Fitting a helical minibinder to a Marseillevirus DUF1553 protein

A surface that mixes charged and nonpolar groups poses a chemical problem: covering the nonpolar parts risks stripping water from the charges beside them. The site studied here, on a DUF1553 domain-containing protein from an unclassified Marseillevirus, was such a surface, with arginines and amides lying among alanines, valines and a phenylalanine. All structures and effects on binding were estimates from a structure prediction model, and none was measured.

Target sequence: MSVEFGSFNELSRCLRSKATSELSSNVIRAVAAKFANAKITSDAEATERLKEAFRQVSYVRNTNNLSNAEQDIVAGSLFECSKTQ

Starting binder, 94 residues: SKKVRKQLRKIKKQAKKLVKIRKKNDDYEKQQKKADDEFDKLGDELDKLDDISSNSSLLDKLKDIMADFFVAFEIINNLDALQDPKDDLVDLID

This is the structural model for those sequences.
């Protein structure tokens, strides 16, 4: 099983259409940067990349981690914006 | 390669434009539209680098730097948060 993601602008636009009211534009851009043009071949790899993205967002914001709801929105939106193989 | 280094410099130049817009964000609504346009241009330059480079280690490092850069824009009262991703981008260009 693998998933692929499109270009940064394509992915950013798709993520904004799915999560505009729930996530800020800059968080969406950060997630898009982490996943743009990526080809991910396993669920474990996808989970690890998501955890890294969540840590980076929380670290730079100097706050607690993203809420569980925000994390679910990010993961769900990425899946909907991916190109499943 | 010389093409990759040239493209990285374009990415850096675009990121610097966004930092300047951030510093002038006293007139929020006028600057927001300009920032969105420049974010789109930055995305175009990032996508061009993915097209011309097969160096996955370089591309992964860039993606990490750009993720930090974008999140730093969330910190309205701390322009210093943008300094580290700017320095990392300069180091990557070598």
């Amino acid at each position: 099983m693998s998933v692929e993601f499109g270009s940064f602008n394509e992915l950013s636009r798709c993520l904004r259409s799915k999560a505009t009211s729930e996530l800020s534009s800059n968080v969406i851009r950060a997630v898009a940067a982490k996943f743009a043009n990526a080809k991910i071949t396993s669920d474990a790899e996808a989970t690890e990349r998501l955890k890294e993205a969540f840590r980076q967002v929380s670290y730079v914001r100097n706050t607690n981690n993203l809420s569980n709801a925000e994390q679910d929105i990010v993961a769900g939106s990425l899946f909907e914006c991916s190109k499943t193989q | 390669s010389k093409k990759v280094r040239k493209q990285l410099r374009k990415i850096k130049k675009q990121a610097k434009k966004l930092v300047k817009i951030r510093k002038k964000n006293d007139d929020y609504e006028k600057q927001q539209k300009k920032a969105d346009d420049e974010f789109d241009k930055l995305g175009d330059e990032l996508d061009k680098l993915d097209d011309i480079s097969s160096n996955s280690s370089l591309l992964d490092k860039l993606k990490d730097i750009m993720a930090d850069f974008f999140v730093a824009f969330e910190i309205i009262n701390n322009l210093d948060a943008l300094q580290d991703p700017k320095d990392d981008l300069v180091d990557l260009i070598d």

The starting design had no reliably predicted position on the target and served as the first running best.

The predicted effect of K63Y + F70Y, both in the binder's third helix, was neutral. Tyr63 lay against the target's Phe8, Ala33 and Ala36, and Tyr70 against its Phe8, Asn26, Arg29 and Ala30. The rings found surface to cover, but that brought no overall advantage, and the pair was not kept.

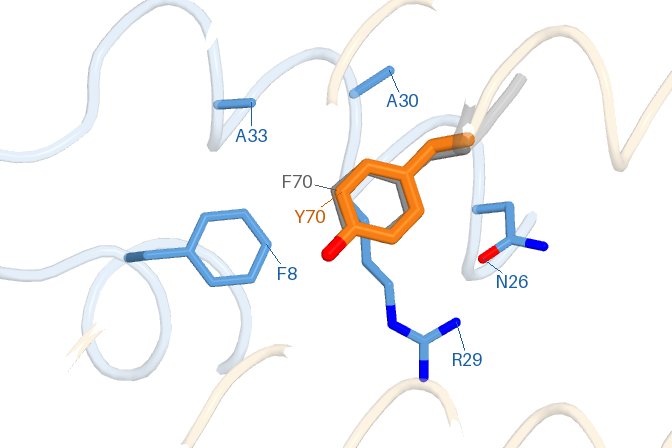
The F70Y change beside target Phe8, Asn26, Arg29, Ala30 and Ala33, with the old side chain gray, the new one orange and target residues blue. These views use one predicted model apiece and draw its polar contacts as dashes; only those that persist from model to model count as bonds in the text.

S56E, also in the third helix, left computed affinity about the same. The new carboxylate found no steady partner on the target, which may explain why it mattered little.

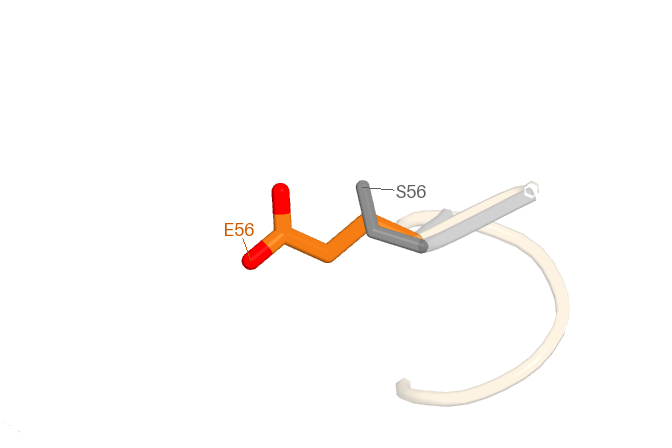
The S56E change, with no target residue close enough to be drawn.

With D47N in the second helix, the predicted verdict was impairment. A charged carboxylate became a neutral amide of similar shape. Neither design docked convincingly, so no particular contact could be blamed.

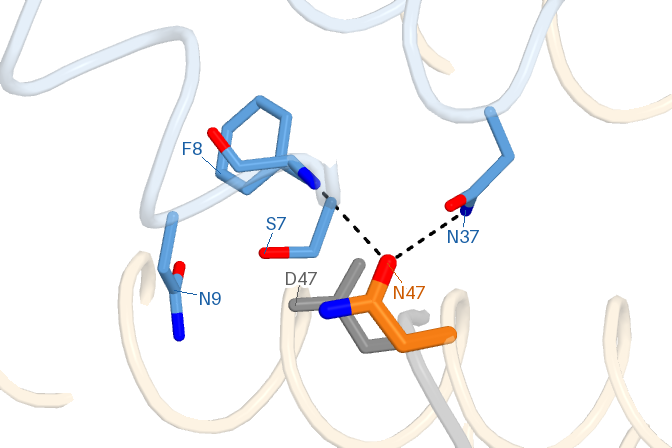
The D47N change with target Ser7, Phe8, Asn9 and Asn37.

Modelled binding for the D36Y variant was weaker than for the running best, and its placement remained uncertain. Trading a second-helix acid for a bulky ring may have been unsuited to an arginine-rich site.

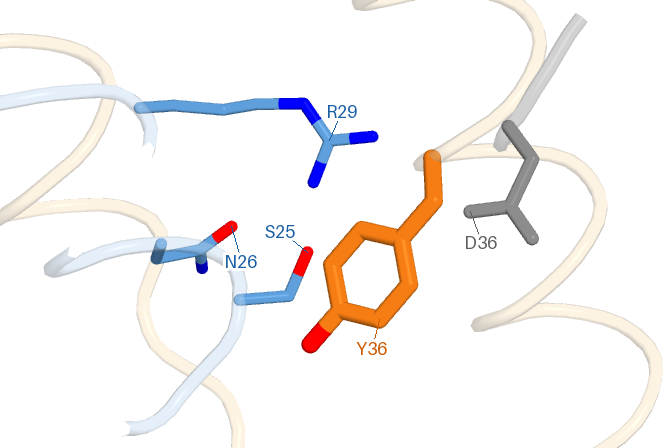
The D36Y change with target Ser25, Asn26 and Arg29.

F39D, one helical turn along, was a predicted loss. It again gave no dependable complex, but suggested that an acid was not welcome everywhere: this position might need nonpolar bulk.

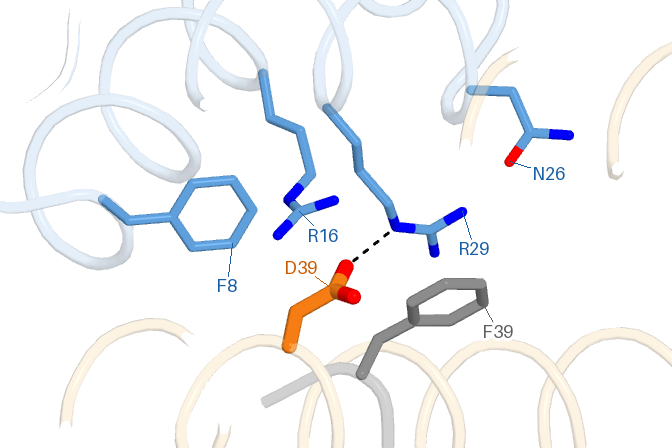
The F39D change with target Phe8, Arg16, Asn26 and Arg29.

The computed effect of L46K was a reduction in binding. It put a positive charge in place of a second-helix leucine, plausibly a poor trade near a basic surface, though the docking was too uncertain to show this.

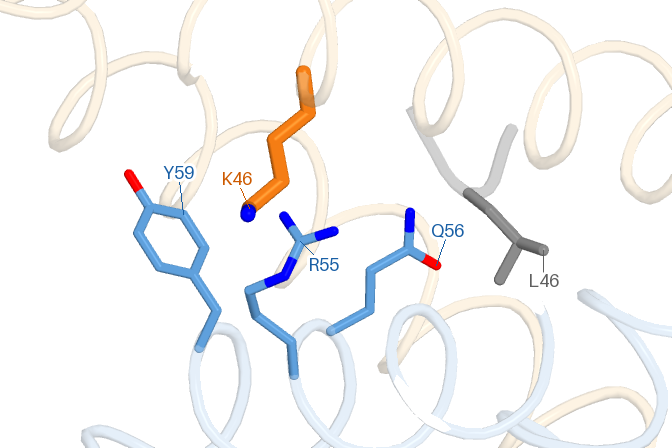
The L46K change with target Arg55, Gln56 and Tyr59, the old binder laid onto the new pose.

M66I, in the third helix, lowered predicted affinity. Isoleucine branches near the backbone and is less adaptable than methionine, but without a settled complex the cause remained open. The starting design was still the running best.

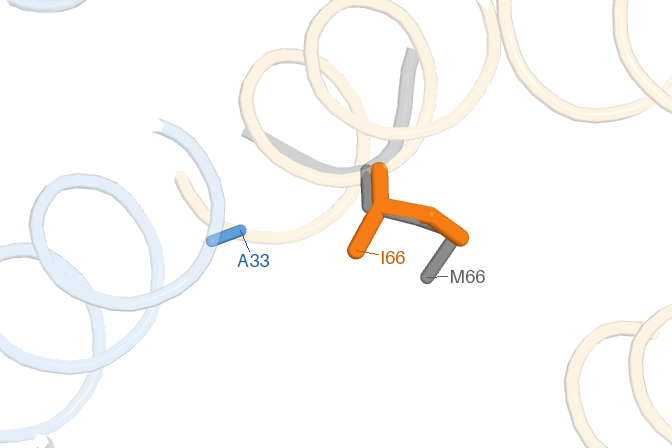
The M66I change with target Ala33.

When F39L + I75Y was introduced, the modelled verdict was improvement. The binder now took up a defined position. Leu39 packed against the target's Arg29, whose side chain offers a hydrocarbon stem as well as a charge. Tyr75, in the loop after the third helix, rested on target Val60 and Arg61 and hydrogen-bonded to the Arg61 backbone. Either change or both could have been responsible, and the pair was carried forward as the running best.

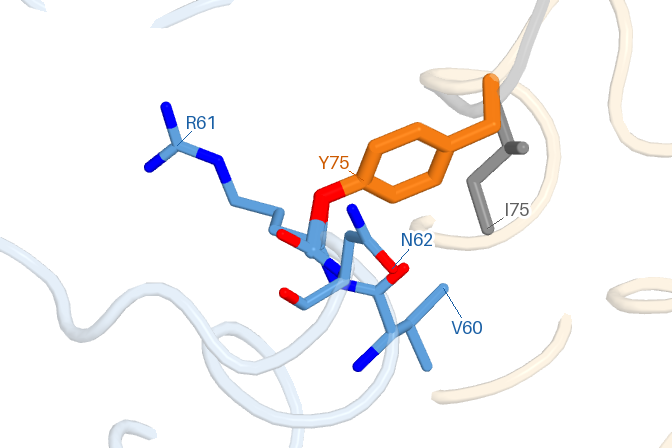
The I75Y change with target Val60, Arg61 and Asn62.

Predicted binding for the D47I variant was far weaker than for the running best. The binder's Asp47 had lain against target Ser7 and Phe8 and hydrogen-bonded to the backbone of Phe8 and Asn9. With isoleucine, whose side chain cannot make such bonds, the defined placement vanished. Since asparagine had also fared worse earlier, the carboxylate itself probably mattered, as a strong acceptor for backbone NH groups near the start of a target helix.

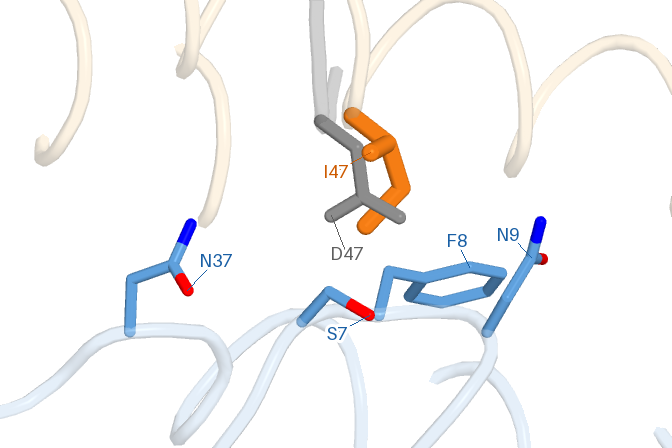
The D47I change with target Ser7, Phe8, Asn9 and Asn37.

F70Q came out as a large loss for computed binding. The binder's Phe70 had covered target Phe8, Arg29, Ala30 and Ala33, and with glutamine no reliable complex formed. Small alanines leave room for a broad ring, and a flexible polar amide was presumably a poor substitute.

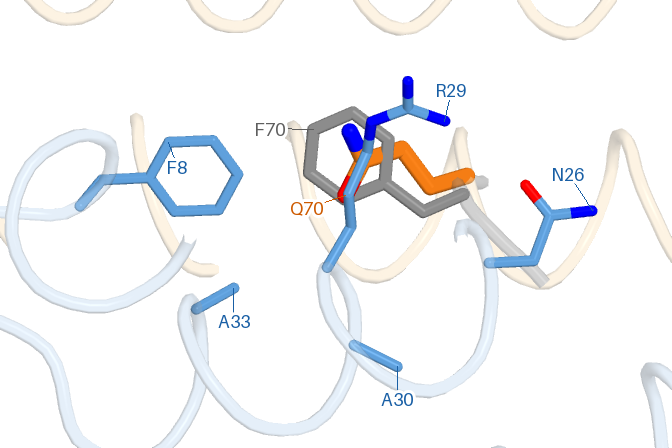
The F70Q change with target Phe8, Asn26, Arg29, Ala30 and Ala33.

The effect of A72R on predicted binding was neutral. Ala72, in the third helix, had only grazed target Val60, whereas arginine packed against it. Elsewhere the binder's Asp68 lost its hydrogen bond to target Gln56. The gain and loss may have cancelled, and alanine stayed.

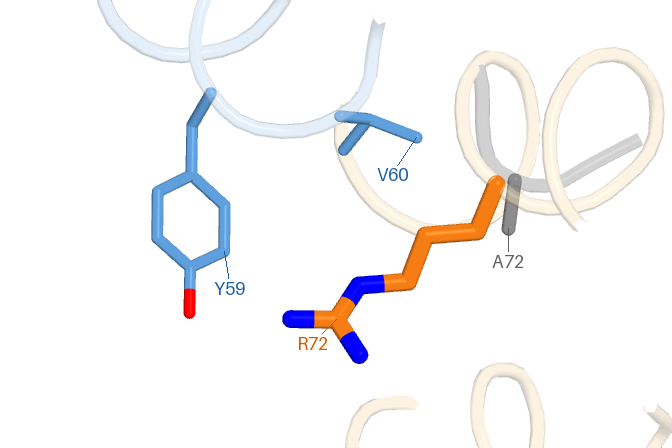
The A72R change with target Tyr59 and Val60.

A67I sharply lowered modelled affinity. Ala67, in the third helix, had sat against the target's Ala30, and with isoleucine the binder no longer docked convincingly. Two methyl groups let helices approach closely, so the larger, branched side chain probably held them apart.

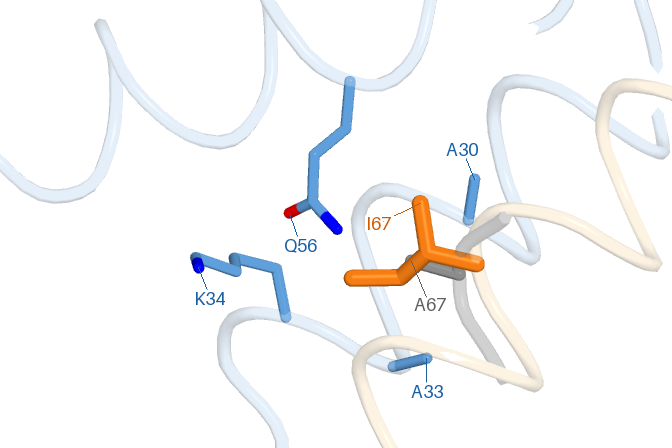
The A67I change with target Ala30, Ala33, Lys34 and Gln56.

For R22A, in the binder's first helix, the predicted verdict was a large improvement. Neither arginine nor alanine made steady contact with the target, so the interface did not explain it. Alanine might have steadied the binder's fold, or the lost positive charge might have eased approach to a basic site. This variant became the running best.

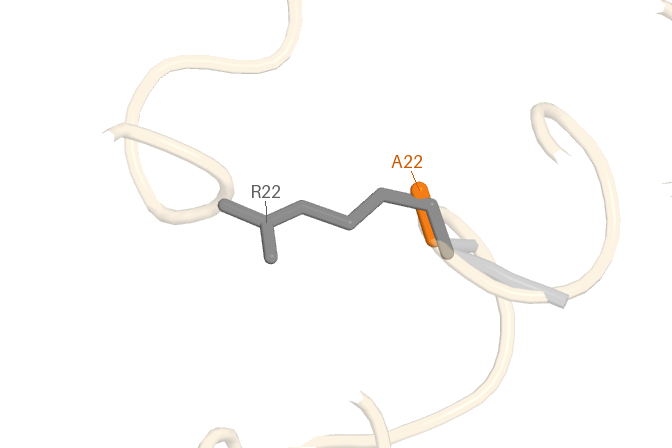
The R22A change, with no target residue close enough to be drawn.

Computed binding for the A22R + F70Y variant was far below that of the running best. Arg22 again had no steady target partner, and Tyr70 covered the same target residues as phenylalanine had: Phe8, Arg29, Ala30 and Ala33. Undoing the preceding gain could have accounted for the decline, so the result said little about the added hydroxyl.

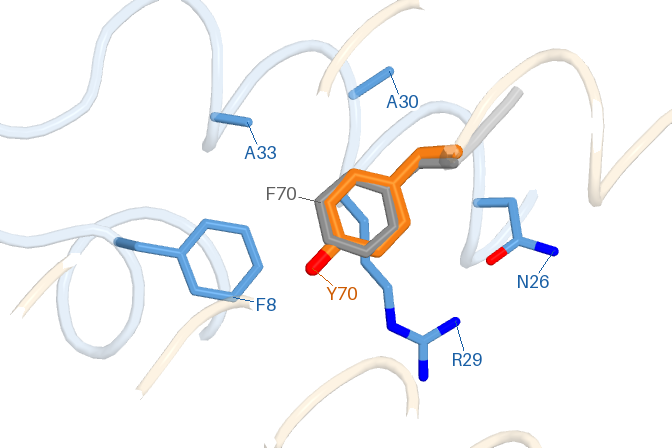
The F70Y change with target Phe8, Asn26, Arg29, Ala30 and Ala33.

D40E proved a large predicted loss. Asp40, in the second helix, had formed salt bridges with target Arg16 and Arg29, whereas glutamate merely brushed Asn9 and Arg16. A backbone hydrogen bond between binder Asp36 and target Arg29 also disappeared, although binder Ala67 gained contact with target Lys34. The charge was unchanged, so the extra methylene probably carried the carboxylate out of position.

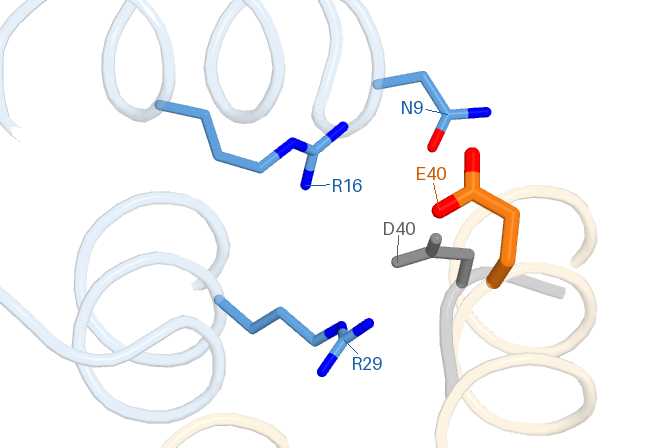
The D40E change with target Asn9, Arg16 and Arg29.

The modelled effect of F70V was a steep reduction in binding. The ring's packing over target Phe8, Arg29, Ala30 and Ala33 gave way to an uncertain placement. Nonpolar character alone was apparently insufficient, since valine lacks the reach and flat face of a ring.

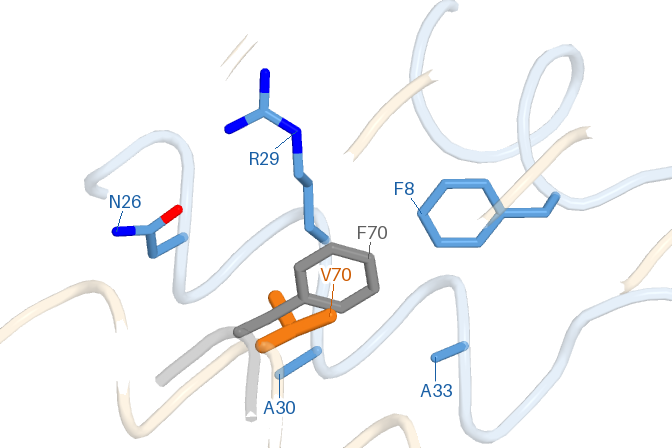
The F70V change with target Phe8, Asn26, Arg29, Ala30 and Ala33.

I76E, in the loop after the third helix, raised predicted affinity. Neither side chain held a steady contact with the target, but the nearby binder residue Glu74 gained a hydrogen bond to target Asn26. The benefit was probably indirect, through a shift in the loop or a better overall charge match. The change joined the running best.

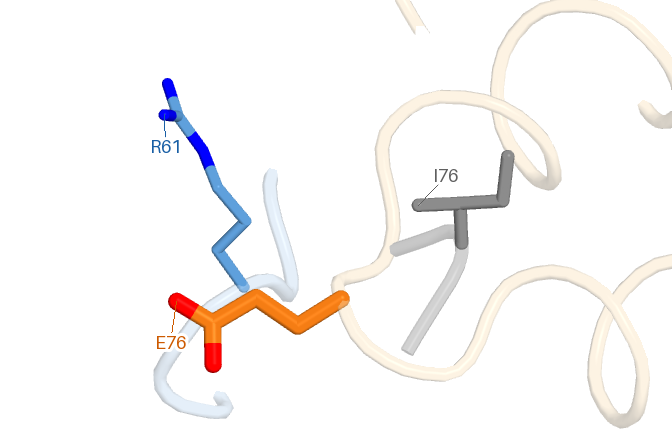
The I76E change with target Arg61, the old binder laid onto the new pose.

When F70Q was introduced into this new running best, the computed verdict was severe impairment. Phe70 had still covered target Phe8, Arg29, Ala30 and Ala33, and glutamine again left the binder without a defined position. The gains made elsewhere evidently could not replace the ring.

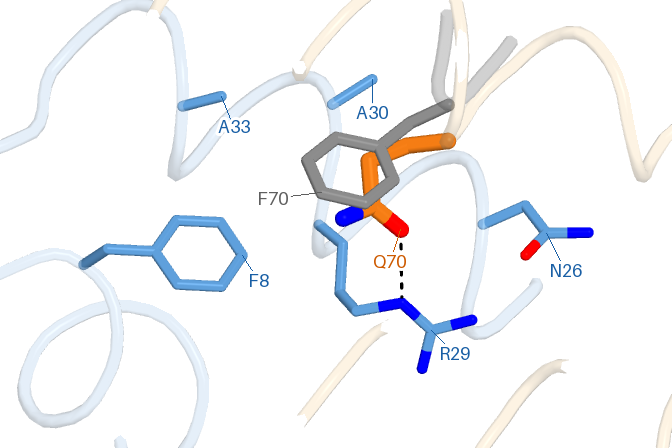
The F70Q change with target Phe8, Asn26, Arg29, Ala30 and Ala33.

The best design overall carried R22A + F39L + I75Y + I76E. Its predicted binding was far better than that of the start, and its interface was modelled with confidence.

Final sequence: SKKVRKQLRKIKKQAKKLVKIAKKNDDYEKQQKKADDELDKLGDELDKLDDISSNSSLLDKLKDIMADFFVAFEYENNLDALQDPKDDLVDLID

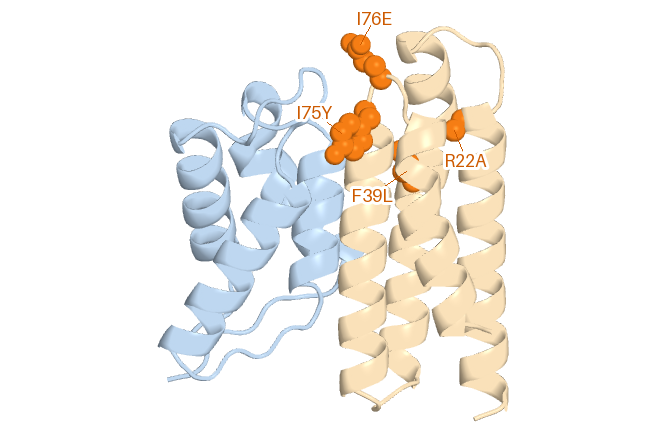
The whole final complex, with the target pale blue, the binder pale orange and the side chains that differ from the start as orange spheres.

The predictions favored a nonpolar center bordered by precisely placed acids, carried mainly on the binder's second and third helices. At the center they favored an aromatic ring at binder position 70, over the target's Phe8 and alanines, and a small residue at 67, opposite Ala30. Binder Leu46 and Val71 extended this packing to target Ala33 and Val57. Leu39 against target Arg29 and Tyr75 against Val60 were favored as a pair.

At the border, the predictions favored aspartate at binder position 40, for target Arg16 and Arg29, and at 47, for the backbone of Phe8 and Asn9. In the final model, binder Asp36, Asp60, Asp64 and Glu74 also paired with target Arg29, Arg49, Lys34 and Arg61 respectively, though only the first of these acids was ever varied. Away from direct contact, alanine was preferred to arginine at 22 and glutamate to isoleucine at 76. The changes to avoid, by these predictions, were replacing the central ring with a small or polar side chain, adding bulk at 67, lengthening the acid at 40 and removing the carboxylate at 47.